Substitutions in a minibinder against a Prochlorococcus Nif11 domain-containing protein

The target, a Nif11 domain-containing protein from Prochlorococcus (possibly one domain of it), has the sequence: MANQLGQFIRKSKSDASLKAQLKSNCADVVAIAKAHGFVITEEDLNDFEESSKAFIDRTIKSIGMGDPEETMKRYQVYNLVLSAWIRQKTKPIQL

The starting minibinder, 92 residues long, is: MDPEVREFMDTLISFMRKKTDLSDYGANFVRPIFIAIDRKLKSDPSSKDAIIESGEKIYKFILKYNALSESDPDVKKLRKKLDEFVAWIKSQ

Co-folded model of the target and the binder:
């Protein structure tokens, strides 16, 4: 399967060590993925974030319900790869 | 909720529990979506095409970001139920 990001996401749902690494405030998602044997890029992660936002926005518009920001927060609780990537992009570089 | 909407919602939740983490946001995310779909189909029949398109995108999104193959017997069952749900929507 060429979809290494999907495989990484799936592993993150069952692997306690990987979950702990992704929950770190200083998580570097590409480096963590590489350490677990997955080659993913910042472009893959940006595409995933974009796809997730589009899905949520589409759902809200189609059915006229929900708060997009709250919905995205709920999704991030259960998708540690997405939440780690968003956190990594929005935090200052840590020493 | 219309039994056809509930049946597909329950099928999707069972699929996600079996193929992804049960604590996955998907279960908590899915139920409000289907409650809203049920209301939207009743109040605005012109929404059918958008809802059908969203179902296909949800299916593809789930497969891609959980690395699930269309050859997986559980995915085939989900696909069949999605097709039945779409047919039912079109018949409304």
């Amino acid at each position: 399967m060429a979809n290494q990001l999907g495989q990484f996401i799936r592993k993150s749902k069952s692997d306690a060590s990987l979950k702990a690494q992704l929950k770190s405030n200083c998580a570097d998602v590409v480096a963590i993925a590489k350490a677990h044997g997955f080659v993913i890029t910042e472009e893959d992660l940006n595409d995933f974030e974009e796809s997730s936002k589009a899905f949520i926005d589409r759902t809200i518009k189609s059915i006229g319900m929900g708060d997009p920001e709250e919905t995205m927060k709920r999704y991030q609780v259960y998708n540690l790869v997405l939440s780690a990537w968003i956190r990594q992009k929005t935090k200052p570089i840590q020493l | 909720m219309d039994p056809e909407v509930r049946e597909f919602m329950d099928t999707l939740i069972s699929f996600m529990r079996k193929k992804t983490d049960l604590s996955d946001y998907g279960a908590n995310f899915v139920r409000p979506i289907f409650i809203a779909i049920d209301r939207k189909l009743k109040s605005d029949p012109s929404s059918k095409d958008a809802i059908i398109e969203s179902g296909e995108k949800i299916y593809k999104f789930i497969l891609k970001y959980n690395a699930l193959s269309e050859s997986d017997p559980d995915v085939k069952k989900l696909r069949k139920k999605l097709d039945e749900f779409v047919a039912w929507i079109k018949s409304q």

The site is mostly helical, and the binder meets it chiefly with its second and third helices. From helix 2, Y25 lies against target R74 and Y78, F29 against F55 and T71, I33 against T59, and A36 and K40 against I63. From helix 3, I58 meets target F55, F61 covers S51, S52 and Y75, Y65 sits among L5, I9, F48 and S51, and N66 hydrogen-bonds to K13.

All structures and binding outcomes here are computed, not measured. Substitutions are always in the binder, and each mutant is made from and compared with the parent, the best design up to that point.

The first mutant is F61M/S69P. Binder F61 rests on target S51, S52 and Y75, while S69 is a loop residue with no consistent contact. Predicted binding is much worse than the parent's, and the mutant cannot be placed reliably on the target. Methionine may be a poor stand-in for a flat ring, or proline may distort the loop.

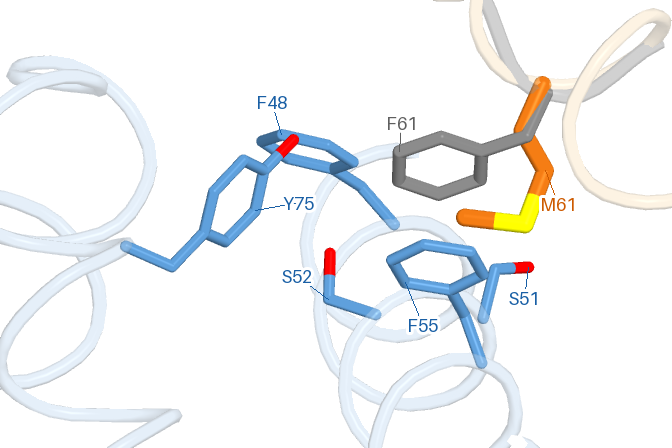
F61M overlaid on the parent's pose near target F48, S51, S52, F55 and Y75, with the old side chain gray, the new one orange and target residues blue. These views use one predicted model apiece and draw its polar contacts as dashes; some don't hold up in repeat predictions, and the text doesn't count them.

A50H changes a helix 3 alanine that grazes target S62. This mutant loses heavily on predicted affinity, and its position on the target becomes uncertain. The slight original contact explains little, though there may be no room for an imidazole ring here.

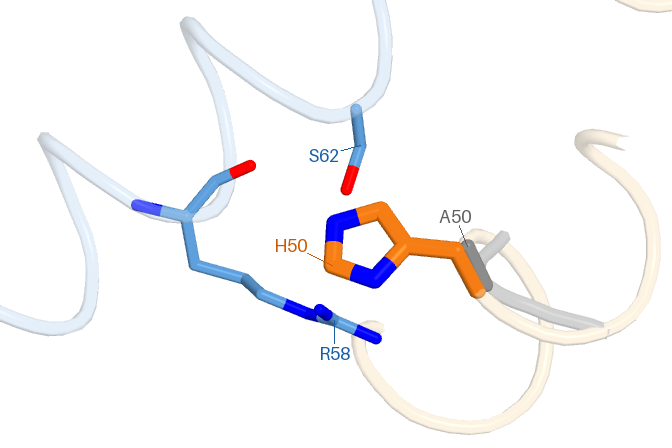
A50H overlaid on the parent's pose, with target R58 and S62.

In F29L/P32R/F61L, binder F29 starts against target F55 and T71, P32 at the edge of M65, and F61 on S51, S52 and Y75. The computed effect on binding is strongly unfavorable, with no dependable pose. Two aromatic rings shrink to leucines, and an arginine arrives near target R74, so packing and charge are both plausible causes.

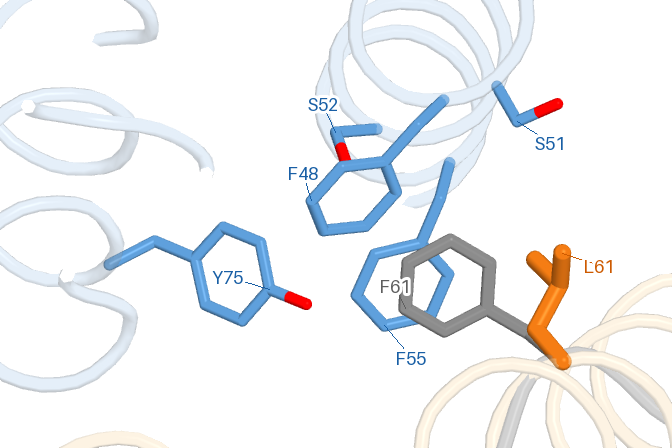
F61L from the triple mutant, overlaid on the parent's pose among target F48, S51, S52, F55 and Y75.

T20I/Y25D/A67G alters three separate places. Binder T20 brushes target K13, Y25 lies against R74 and Y78, and A67 against G6 and Q7. The mutant is predicted to win on binding and becomes the parent. I20 now leans on target R10 and K13, D25 meets V77, and G67 lightly skirts N3, G6, Q7 and R10. Elsewhere, binder D21 reaches target S14, N28 gains a backbone hydrogen bond with R74, and F29 trades T71 for R74. Isoleucine suits the aliphatic stems of arginine and lysine, aspartate may suit the basic surroundings, and glycine may let the loop settle closer, but none can be credited alone.

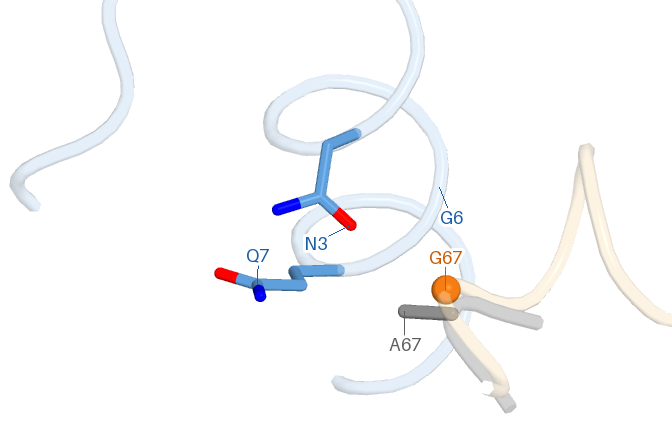
A67G beside target N3, G6 and Q7.

K64Q replaces a helix 3 lysine that only skims target A2 and G6. It sharply weakens predicted binding, and no convincing complex emerges. Such faint contacts do not explain the loss, although the missing positive charge could matter.

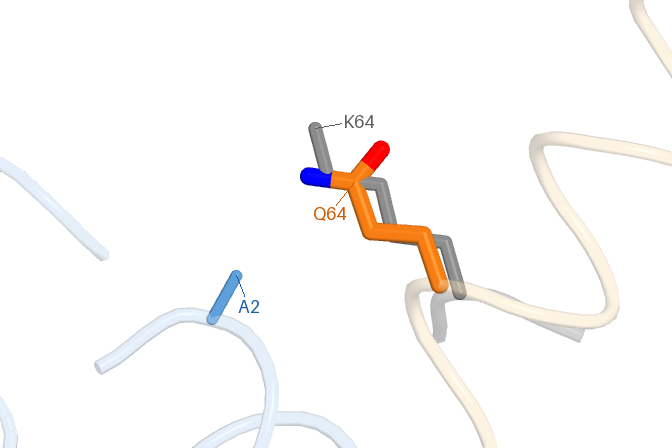
K64Q near target A2.

F29M/P32E/N66Y acts on both interface helices. Binder F29 now sits against target F55, R74 and Y75, P32 is marginally near M65 and R74, and N66 hydrogen-bonds to K13. The mutant falls far short of the parent in the prediction and has no reliable pose. Losing the ring at 29, losing the proline or putting a bulky tyrosine in place of a compact hydrogen-bond partner could each be responsible.

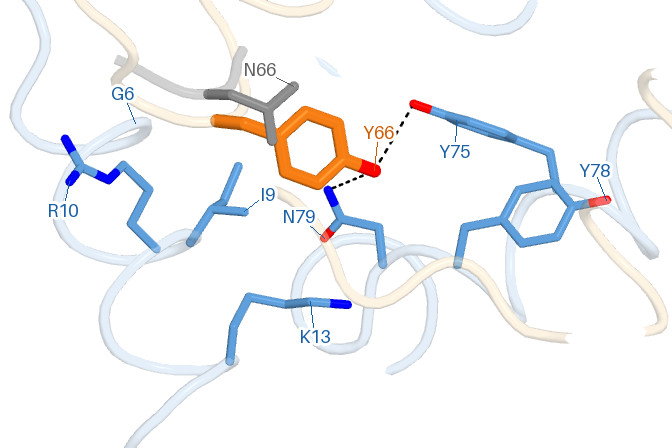
N66Y with target G6, I9, R10, K13, Y75, Y78 and N79.

In E53G/F61Y, the outgoing glutamate forms a salt bridge with target R58, and the phenylalanine contacts S51, S52, F55 and Y75. Modelled binding is far worse than the parent's, and the docking is uncertain. Glycine cannot keep the salt bridge and tends to loosen a helix, while tyrosine adds a hydroxyl to a packed ring. Either might be enough.

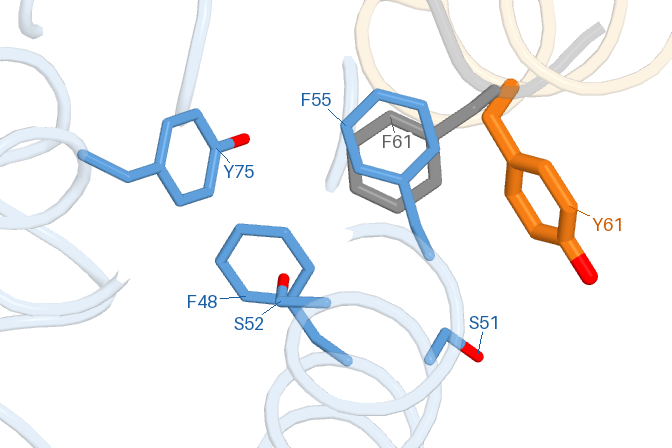
F61Y from the double mutant, overlaid on the parent's pose among target F48, S51, S52, F55 and Y75.

L22I/S23L/D25F reworks the approach to helix 2, where binder L22 rests against target Y78, S23 just reaches it, and D25 touches V77. The mutant loses by a wide margin on computed affinity, with no settled placement. Extra hydrophobic surface is evidently not enough here. Serine and aspartate often stabilize the start of a helix, so replacing them may disturb the binder itself.

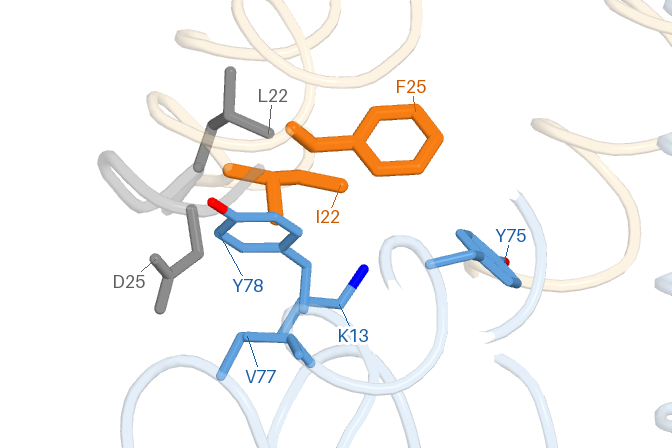
L22I and D25F with target K13, Y75, V77 and Y78.

I33Y enlarges a helix 2 residue that lies against target T59 and M65. The predicted effect is very unfavorable, and the complex is no longer well defined. A long, rigid tyrosine probably does not fit the space that isoleucine fills.

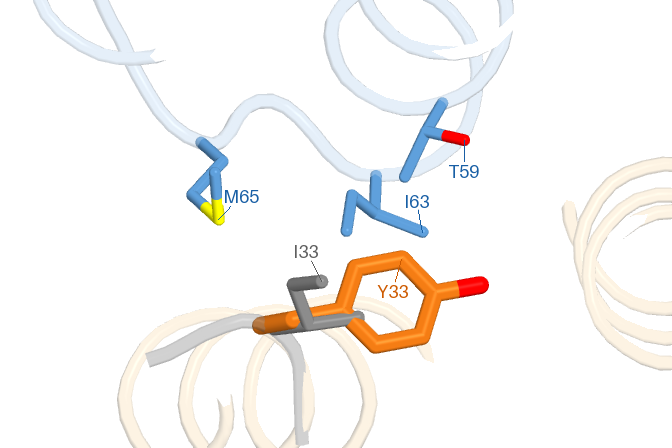
I33Y overlaid on the parent's pose, with target T59, I63 and M65.

F61L now appears alone, replacing the ring that contacts target S51, S52, F55 and Y75. It is expected to lose badly on binding and yields no trustworthy pose. This substitution is therefore damaging without help from others. Leucine keeps the hydrophobicity, which suggests that the ring's size and flat shape matter too.

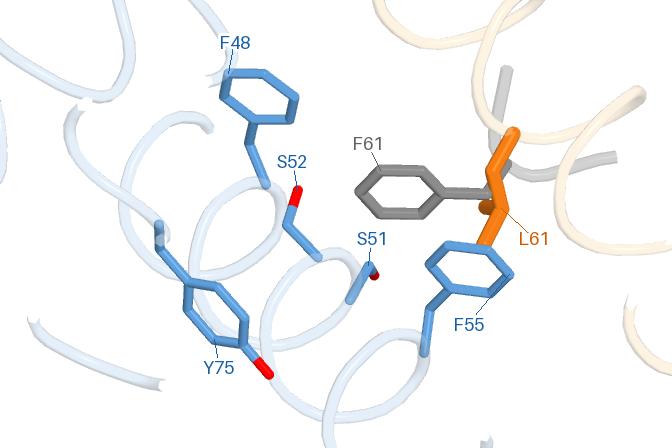
F61L among target F48, S51, S52, F55 and Y75.

F61Y alone changes the same residue, with the same starting contacts, by a single hydroxyl. It greatly weakens modelled binding, again leaving the pose unresolved. Taken with the methionine and leucine mutants, this points to a closely fitted, nonpolar pocket that needs a ring but has no room or partner for a hydroxyl at its tip.

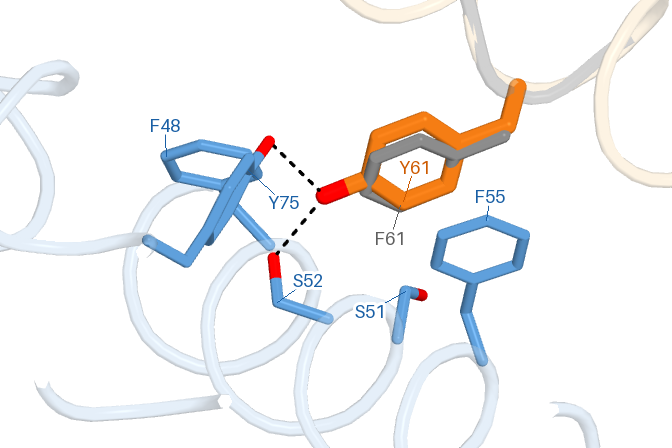
F61Y among target F48, S51, S52, F55 and Y75.

I58G removes a helix 3 side chain that bears on target F55. The mutant far outperforms the parent in the prediction and takes its place. G58 hardly contacts target F55, but binder D25 gains target Y78, F29 regains T71 and A50 closes on S62. Binder I20 loses target R10, N28 loses its bond with R74, and I37 leaves I63. Glycine usually costs helix stability, so the likely explanation is steric: isoleucine may have propped the surfaces apart, and its removal lets the binder reseat around target F55.

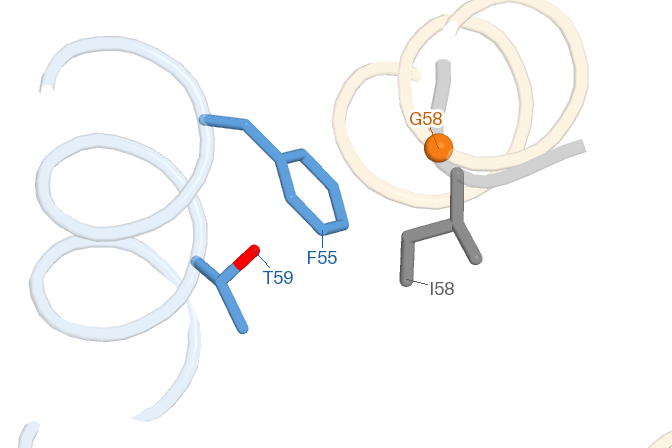
I58G beside target F55 and T59.

S71D changes a binder loop serine with no lasting target contact. Predicted binding is much worse than the parent's. D71 makes no lasting contact either, and the only difference is that binder I37 returns to target I63. The contacts do not account for this result.

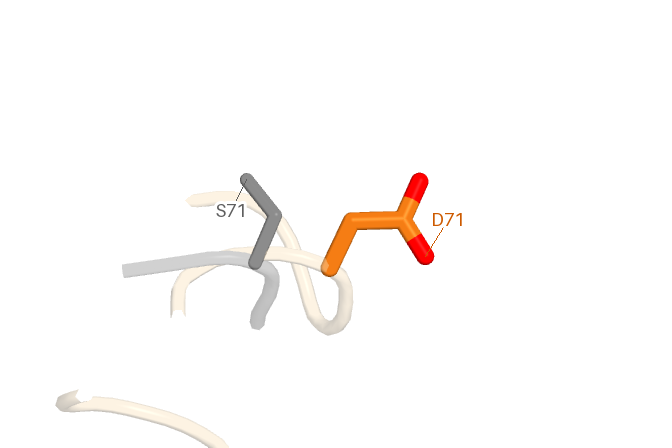
S71D, with no target residue close enough to be drawn.

K64M revisits the binder lysine, which now just grazes target G6. The mutant loses heavily on predicted affinity. M64 grazes the same glycine, while binder D21 gains target K13 and binder I51 loses S62. These small shifts explain little. Both glutamine and methionine remove the charge, so it may contribute through longer-range attraction or the binder's own stability.

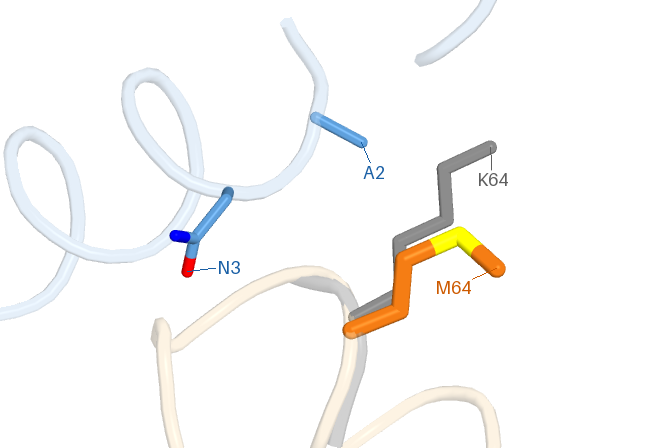
K64M near target A2 and N3.

In K19W/G26T/K40F, binder K19 begins with a backbone hydrogen bond to target R10 and a like charge close to it, G26 lies at the fringe of Y78, and K40 rests on I63. The computed effect is strongly unfavorable. W19 lies against target R10 without the hydrogen bond, T26 has no regular contact, and F40 keeps I63. Binder I20 gains a backbone hydrogen bond with target K13, and L22 and D25 gain interactions with Y78, but A50 and I51 both leave S62. The bulkier residues may tilt helix 3 away, outweighing any relief of charge repulsion.

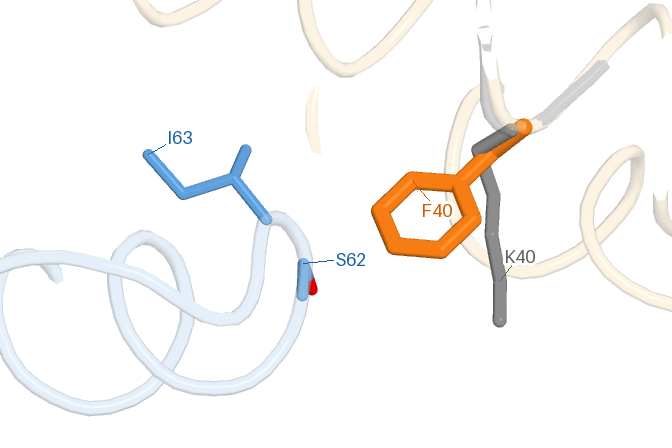
K40F with target S62 and I63, the old binder overlaid on the new pose.

Y65K replaces the tyrosine that nestles among target L5, I9, F48 and S51 and hydrogen-bonds to S51. It likely loses a great deal of predicted binding, and no clear pose remains. Lysine would bring a charge into a largely hydrophobic patch without reproducing the ring's packing.

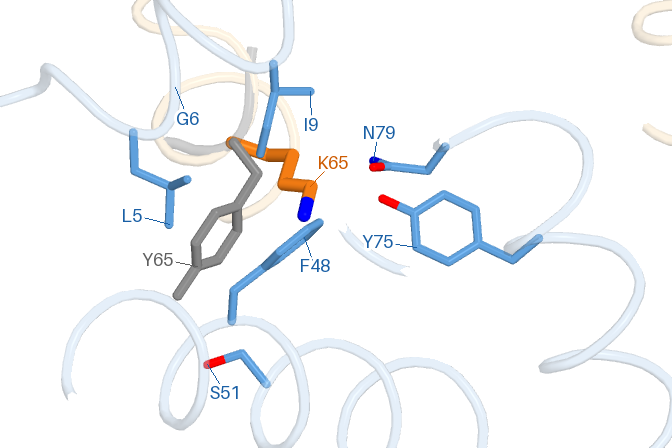
Y65K overlaid on the parent's pose among target L5, G6, I9, F48, S51, Y75 and N79.

G58I/Y65V/G67H changes that tyrosine together with two binder glycines, G58 faintly touching target F55 and G67 skirting N3, G6, Q7 and R10. It drastically weakens predicted binding. The binder adopts a different pose, with I58 against target T59 and Y78, V65 against F48 and backbone-bonded to N79, and H67 against G6, I9 and R10, hydrogen-bonding to the last. Filling both glycine positions while shrinking the tyrosine probably spoils the original fit, and the new contacts do not compensate.

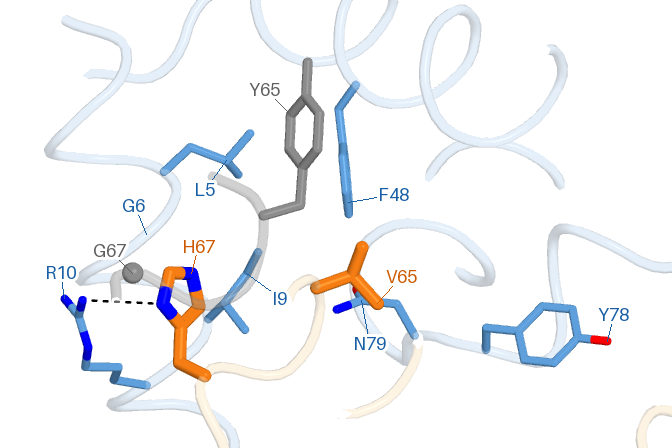
Y65V and G67H with target L5, G6, I9, R10, F48, Y78 and N79.

S54I/K57L changes two polar residues on helix 3. Binder S54 hydrogen-bonds to target S62, and K57 lies along R58, like charge beside like charge. The mutant outperforms the parent in the prediction and is carried forward. I54 spans target R58, T59 and S62, and L57 contacts F55 and R58, while binder A50 loses S62 and F61 loses F55. Broader nonpolar packing and the removal of a repulsion plausibly outweigh the lost hydrogen bond, though the two substitutions are not tested separately.

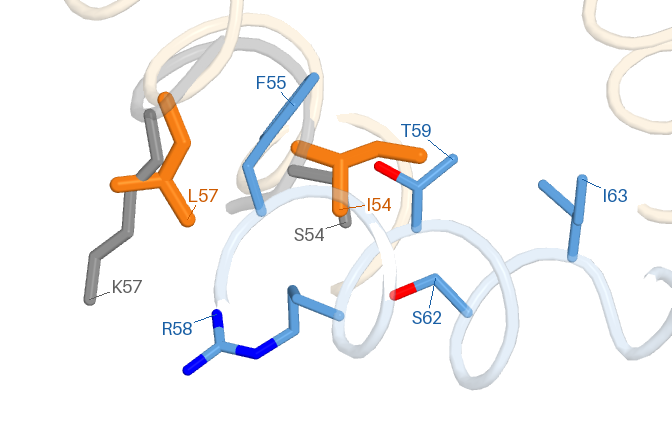
S54I and K57L with target F55, R58, T59, S62 and I63.

The best design overall is T20I/Y25D/S54I/K57L/I58G/A67G, which has a confidently modelled interface and is predicted to bind far better than the starting design. Its sequence is: MDPEVREFMDTLISFMRKKIDLSDDGANFVRPIFIAIDRKLKSDPSSKDAIIEIGELGYKFILKYNGLSESDPDVKKLRKKLDEFVAWIKSQ

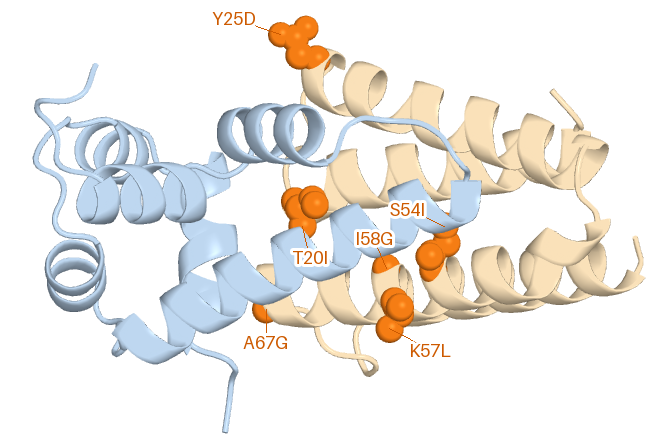
The whole final complex, with the target pale blue, the binder pale orange and side chains that differ from the start as orange spheres.

The predictions favor a binder whose third helix carries two aromatic anchors: phenylalanine at 61 against target S51, S52 and Y75, and tyrosine at 65 against L5, I9, F48 and S51, with a hydrogen bond to S51. Beside target F55 they favor glycine at binder position 58, the only gain traced to a single substitution. Around target R58 they favor aliphatic residues at 54 and 57, with binder E53 supplying a salt bridge. The best design also keeps a hydrogen bond from binder N66 to target K13 and a backbone pairing of G67 with target G6. On helix 2, F29 meets target T71 and R74, A36 and K40 cover I63, and D25 meets Y78. The support for D25, G67 and I20 comes only as a group.

The predictions disfavor even conservative replacements of binder F61, lysine at 65, and large rings at 33 or 50. They also favor keeping binder K64 and S71, although the contacts do not show why. Overall, this target appears to reward close shape matching more than added bulk.